Reading a nanobody interface one edit at a time

The target is an HTH-like domain-containing protein from Enterobacterales, possibly just one domain of it. The site is a mostly helical surface, bordered by a loop and the end of the chain.

Target sequence: MKQSDVFTAIKFAVDNAKKGERTVTIQLEIIRHYKHLIGVDGKEFAEQVGLKPSLRTLFTDSMKLAGRLHAVNFNVEKI

Starting nanobody sequence: EVQLVESGGGLVQPGGSLRLSCAASGFTFSDYGNAWYRQAPGKGRELVAGITTSGSLVYADSVKGRFTISRDNAKNTLYLQMNSLRPEDTAVYYCAAYRVADDGRSPYTEYWGQGTLVTVSS

Co-folded model of the target and the binder:
Amino acid sequence: MKQSDVFTAIKFAVDNAKKGERTVTIQLEIIRHYKHLIGVDGKEFAEQVGLKPSLRTLFTDSMKLAGRLHAVNFNVEKI
Amino acid sequence: EVQLVESGGGLVQPGGSLRLSCAASGFTFSDYGNAWYRQAPGKGRELVAGITTSGSLVYADSVKGRFTISRDNAKNTLYLQMNSLRPEDTAVYYCAAYRVADDGRSPYTEYWGQGTLVTVSS
């Protein structure tokens, strides 16, 4: 799966989130797609997914969490 | 019983056009996110175009400006108009219904159609 396809999939999932669940859906999708997001900065992520630039810290913090979860083989299939 | 039935696939020359249809039964398409996916030989399934539950449109970069997703609520049918077709658009195209789960999960595809083959070849 190309990185551009990953961004499109994340955007679609986030744009489908019900009201009040958008932020947590962003975080879940970052965790789900962690390996494809390594090396991506928060500005690029926000632009590609269609998010406000102010969400750069959310991306950075979510990548730290995702990395820790990935290191213990956390199962992302049901999130 | 839930069914998604795709139609409209076929063989077309480069530069040509096709219109895919997906008739839904057993549920109301507009209550879900709707999407077209495609799977080329030897590749994973990728999102082509989607309509979110709020009505927003999403397109893969590779099809922007060439493909148009739409829905006819009276017919409970999703469409994909494909213009300026290229050999790399050759794939099995799948219709999908995308559930916004109420169980804490991120939204996910709940129903898939059987697929319709599109071949773009001279």
């Amino acid at each position: 799966m190309k990185q551009s396809d990953v961004f499109t999939a994340i955007k679609f999932a986030v744009d489908n989130a019900k009201k009040g669940e958008r932020t947590v859906t962003i975080q879940l999708e970052i965790i789900r797609h962690y390996k494809h997001l390594i090396g991506v900065d928060g500005k690029e992520f926000a632009e590609q997914v269609g998010l406000k630039p102010s969400l750069r810290t959310l991306f950075t913090d979510s990548m730290k969490l995702a990395g820790r979860l990935h290191a213990v083989n956390f199962n992302v299939e049901k999130i | 019983e839930v069914q998604l039935v795709e139609s409209g696939g076929g063989l077309v020359q480069p530069g040509g056009s096709l219109r895919l249809s997906c008739a839904a039964s057993g549920f109301t398409f507009s209550d879900y996110g709707n999407a077209w996916y495609r799977q080329a030989p030897g590749k994973g399934r990728e999102l082509v175009a989607g309509i979110t539950t709020s009505g927003s449109l999403v397109y893969a970069d590779s099809v922007k400006g060439r493909f148009t997703i739409s829905r006819d609520n009276a017919k409970n049918t999703l469409y994909l108009q494909m213009n300026s077709l290229r050999p790399e658009d050759t794939a099995v195209y799948y219709c999908a219904a995308y559930r916004v789960a109420d169980d804490g999960r991120s939204p996910y595809t709940e129903y898939w159609g059987q697929g319709t083959l599109v071949t773009v070849s001279s």

All structures and binding outcomes here are computational estimates, and none has been measured. Numbering runs sequentially along each chain, not by an antibody scheme.

At the start, binder residues A35, L47, T52, V58 and Y98 surround the target's aromatic F12. In the binder's third binding loop, CDR3, V100 and P107 meet target N16, while R105 and S106 reach the target's terminal I79. Each candidate is compared with the reference, the best design so far, which is initially the starting nanobody.

What happens with D103G, which removes an acidic CDR3 side chain that has no steady contact with the target? Predicted binding is reduced. The model cannot place this candidate reliably, and the contacts offer no explanation, although glycine may loosen the loop.

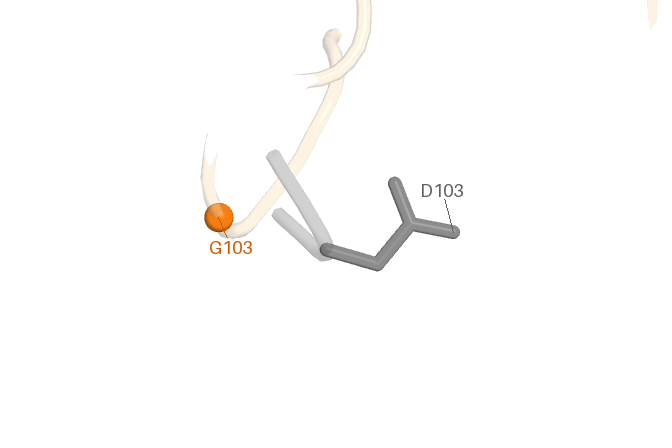
D103G is shown with the old side chain gray and the new residue orange; target residues, blue in close-ups, are too distant to appear here. Throughout, dashed lines are the polar contacts of just the one model drawn; only those that persist from model to model count as bonds in the text.

Binder P107 rests against target N16, so what does P107A do? It is predicted to be very harmful, leaving no dependable bound arrangement. Proline's ring restricts the backbone, and alanine probably gives up both that restraint and some packing.

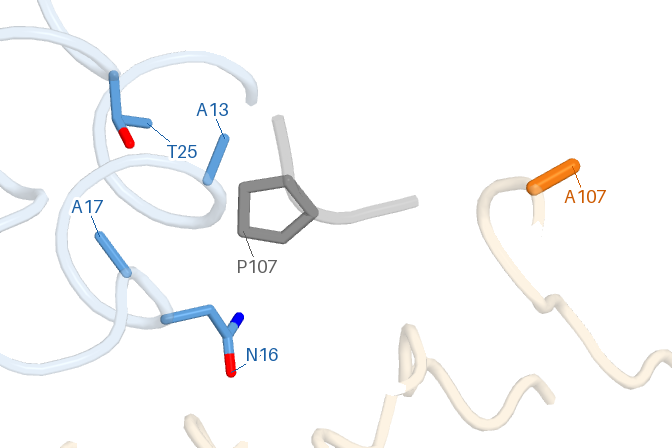
P107A is laid onto the reference pose beside target A13, N16, A17 and T25.

In CDR2, V58 lies against target K11 and F12. How does the longer side chain of V58M fare? It is expected to hurt, and its contacts are uncertain. Both residues are hydrophobic, so compact valine may simply fit this space better.

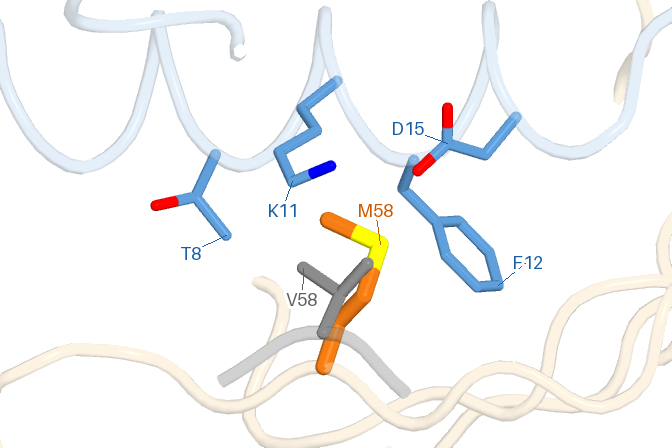
V58M appears with target T8, K11, F12 and D15.

What about D102Q, which neutralizes a CDR3 residue that only grazes target K18? Predicted binding is sharply reduced, with no clear placement on the target. Opposite charges attract without close packing, so losing the pull toward that lysine is one possible cause.

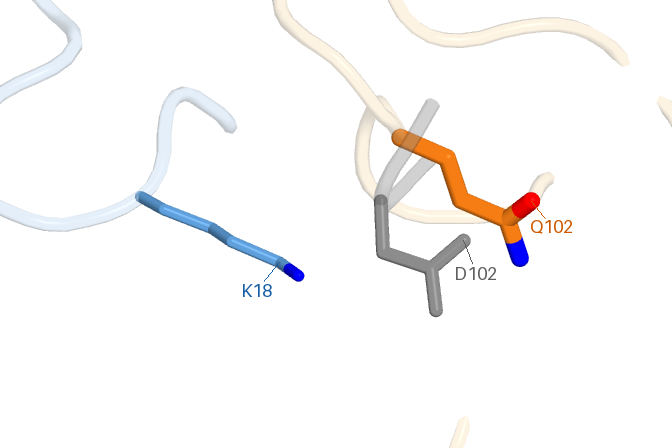
D102Q appears with target K18.

Binder S106 touches target L28, hydrogen-bonds to E29 and pairs backbone to backbone with I79. What follows from S106I? The edit is expected to hurt badly. No trustworthy complex emerges, plausibly because isoleucine adds bulk and lacks a hydroxyl to offer E29.

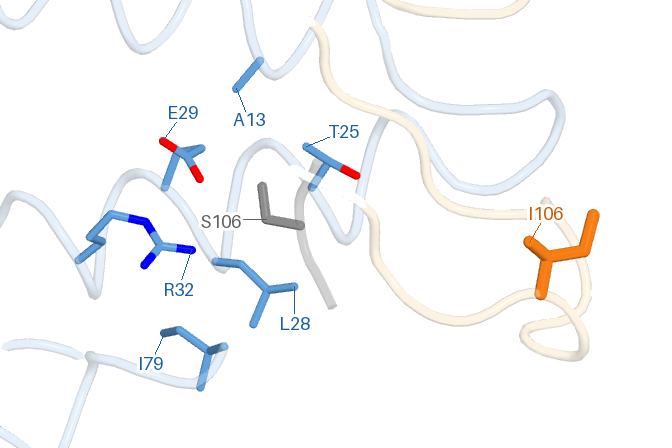
S106I is overlaid on the reference pose near target L28, E29 and I79.

How does the smaller valine of S106V do among the same neighbors? It too is predicted to be very harmful, and its placement is unresolved. Valine is closer to serine in size, but its side chain cannot hydrogen-bond either, which may be the greater problem.

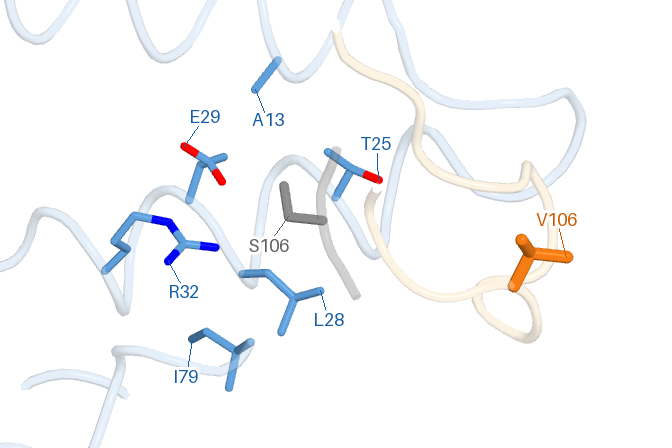
S106V is set onto the reference pose beside target L28, E29 and I79.

In CDR3, A101 just brushes target K18. What comes of adding an aromatic ring with A101F? Predicted binding is greatly reduced. New contacts cannot be assigned, but the loop may be unable to hold its shape around so large a group.

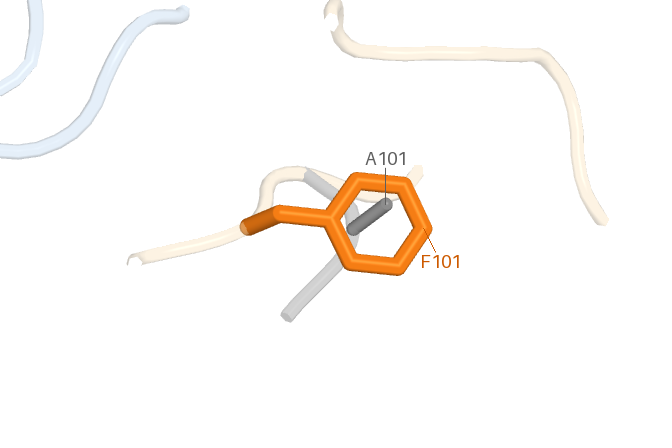
A101F is shown with no target residue near enough to draw.

S106R puts a positive charge where serine bonds to the target's acidic E29. Does that help or hurt? It is expected to hurt, though less than isoleucine or valine. The complex is uncertain; charge attraction might partly offset a poor fit.

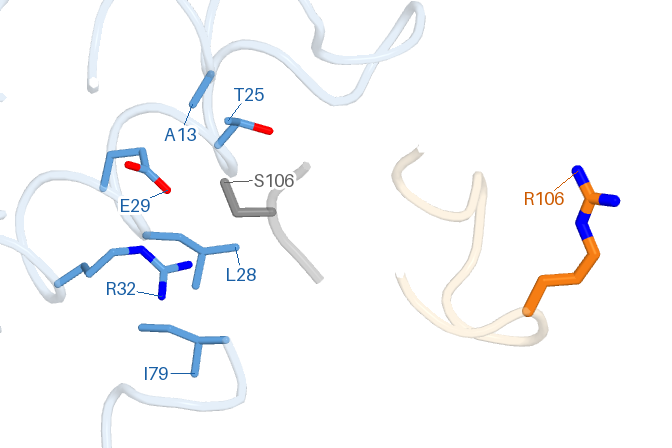
S106R is placed on the reference pose near target E29, R32 and I79.

And S106L, which replaces that serine with a leucine next to target L28? Predicted binding is much reduced, and no convincing arrangement appears. A hydrophobic neighbor apparently does not make up for the added size and missing hydroxyl.

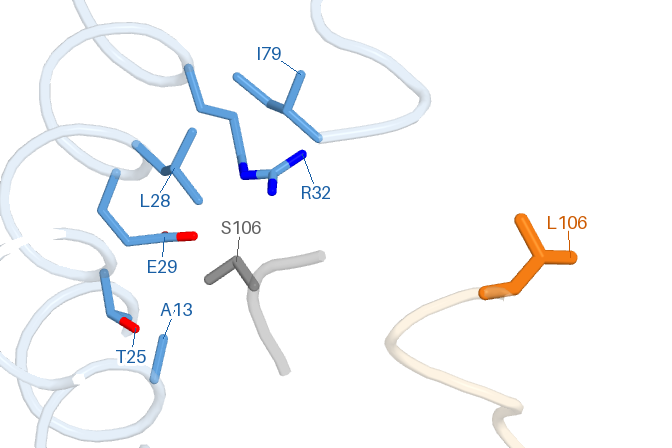
S106L is overlaid on the reference pose by target T25, L28 and E29.

G33 in CDR1 makes only glancing contact with target N16. What if G33Q gives it a polar side chain? This is predicted to be very harmful, with no reliable fit to inspect. The position may need glycine's small size or its backbone freedom.

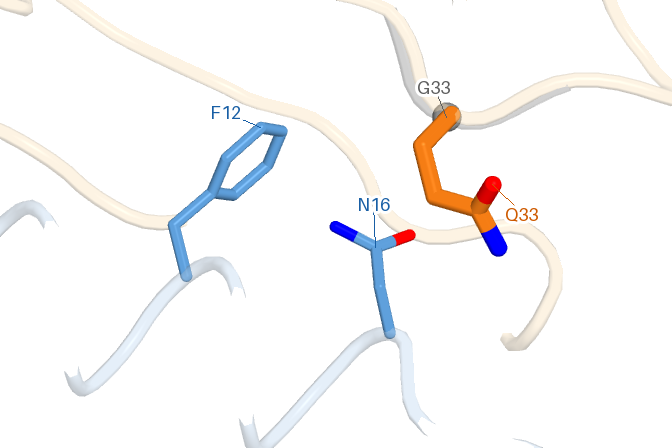
G33Q is laid onto the reference pose beside target F12 and N16.

S106M trades the serine touching target L28, E29 and I79 for a flexible, unbranched side chain. What is the effect? It is expected to hurt severely, again without a settled complex. Every replacement tried here is larger and lacks the hydroxyl, so either feature of serine, or both, could matter.

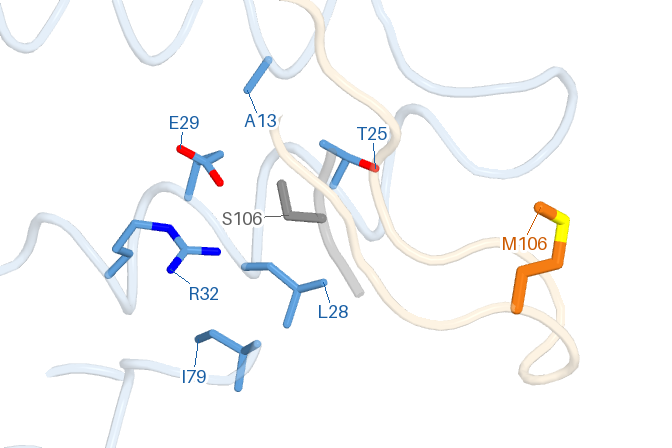
S106M is set onto the reference pose near target L28, E29 and I79.

Back in CDR1, N34 scarcely reaches target F12. How does N34M compare? Predicted binding is improved, and this candidate becomes the reference. Methionine hardly touches F12 either, but binder S56 gains a hydrogen bond to target D15 and binder V58 now meets target T8, while binder T53 loses its backbone hydrogen bond to target N16. The benefit therefore seems indirect, perhaps a resettling of CDR2.

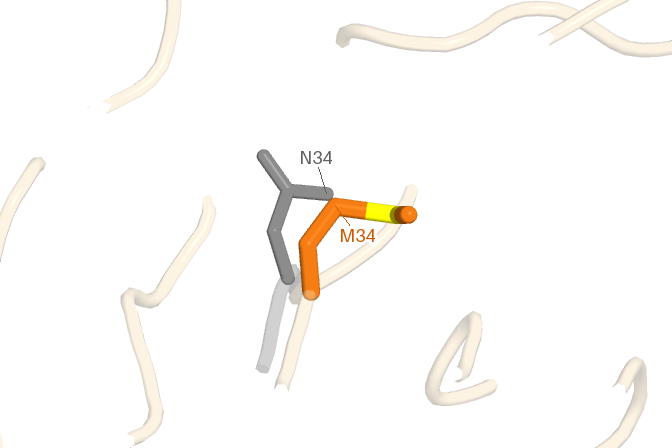
N34M is shown without target residues, as none lies close enough.

With M34 in place, what does A101W do to the alanine that skims target K18? It is predicted to be very harmful. Tryptophan also only skims K18, so the contacts do not explain the loss; as with phenylalanine, bulk may disturb the loop.

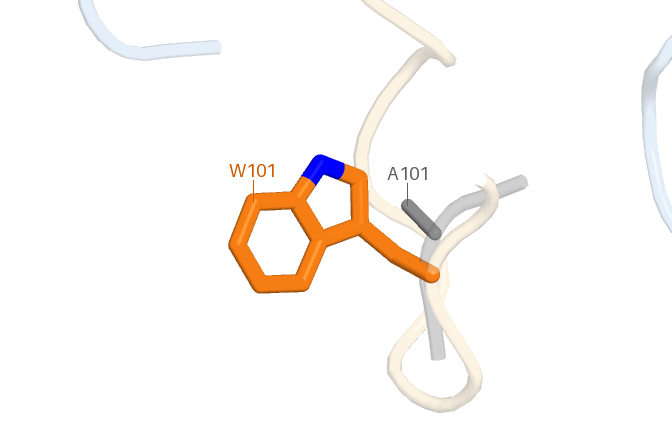
A101W is shown with no target residue in drawing range.

Binder D103 still has no lasting target contact. How does D103G fare alongside M34? Predicted binding is strongly reduced, and the reference stays. The model finds no dependable placement, so the cause is unclear, though extra flexibility may be costly in this version of the loop.

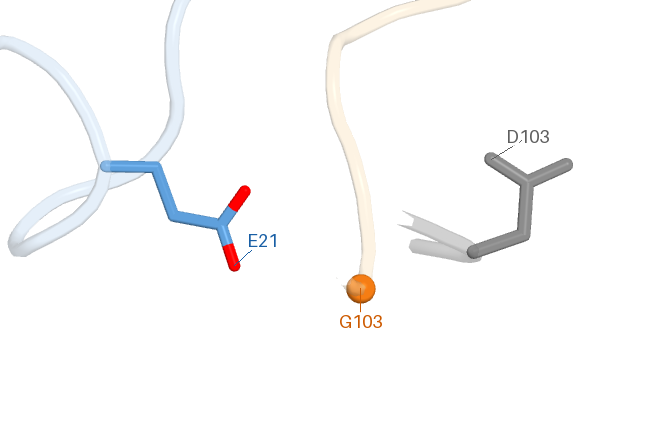
D103G appears with target E21.

Y98 in CDR3 presses against target F12 and N16. What happens with the smaller, aliphatic side chain of Y98I? The edit is predicted to be helpful and joins N34M in the reference. Isoleucine keeps the F12 contact and gives up N16. It may cover the aromatic ring adequately while relieving crowding nearby.

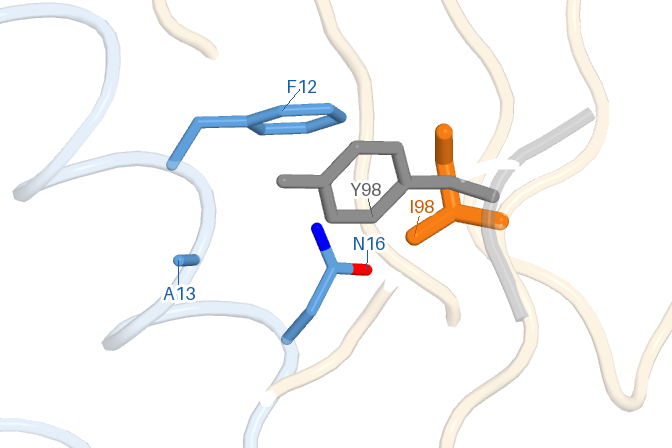
Y98I appears with target F12, A13 and N16.

On a reference carrying M34 and I98, D103 again lacks a steady partner. What does D103G do here? It is expected to help, and it is carried forward. The G103 backbone hydrogen-bonds to target E21. Binder A101 gains a backbone pairing with target N16 and packing against A17, and binder P107 reaches target A13. Only Y98I separates this from the previous D103G candidate, which suggests that the smaller residue at 98 lets a flexible loop settle closer to the target.

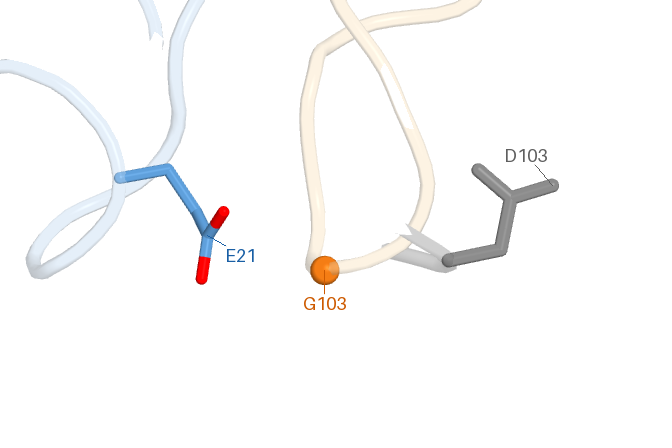
D103G is drawn beside target E21.

Binder A101 now pairs its backbone with those of target N16 and K18 and rests on A17. What does A101F do in this setting? Predicted binding is reduced, so alanine stays. F101 only brushes target K18 and E21, and both the G103 bond to E21 and the P107 contact with A13 disappear. The ring probably pushes the loop away.

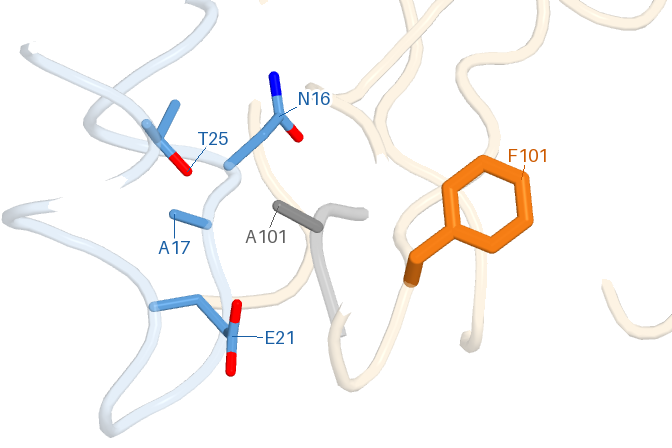
A101F appears with target N16, A17, E21 and T25.

The best design of the series combines N34M, Y98I and D103G. Its predicted binding is greatly improved over the start, and its interface is modelled with confidence.

Final nanobody sequence: EVQLVESGGGLVQPGGSLRLSCAASGFTFSDYGMAWYRQAPGKGRELVAGITTSGSLVYADSVKGRFTISRDNAKNTLYLQMNSLRPEDTAVYYCAAIRVADGGRSPYTEYWGQGTLVTVSS

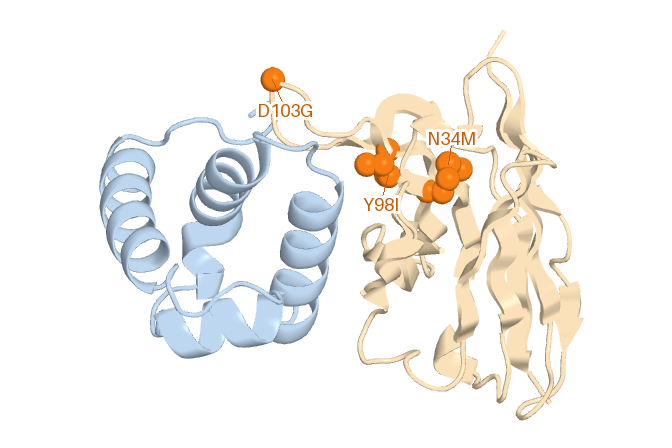
The whole final complex shows the target in pale blue, the binder in pale orange and the side chains that differ from the start as orange spheres.

For this target, the predictions favor compact, mostly hydrophobic side chains around F12, supplied by binder A35, L47, T52, V58 and I98, with M34 apparently helping indirectly. Polar binder residues border that patch, S56 bonding to target D15 and D61 to target S4. At the target's chain end, binder R105 lies against K78 and I79, and a small serine at 106 bonds to E29 and the I79 backbone.

They also favor a CDR3 whose backbone can approach target N16, K18 and E21, with alanine at 101, aspartate at 102 and proline at 107. Glycine at 103 is favored only in the candidate that also has I98. The edits to avoid are aromatic bulk at 101, larger side chains at 106, glutamine at 33 or 102, methionine at 58 and alanine at 107.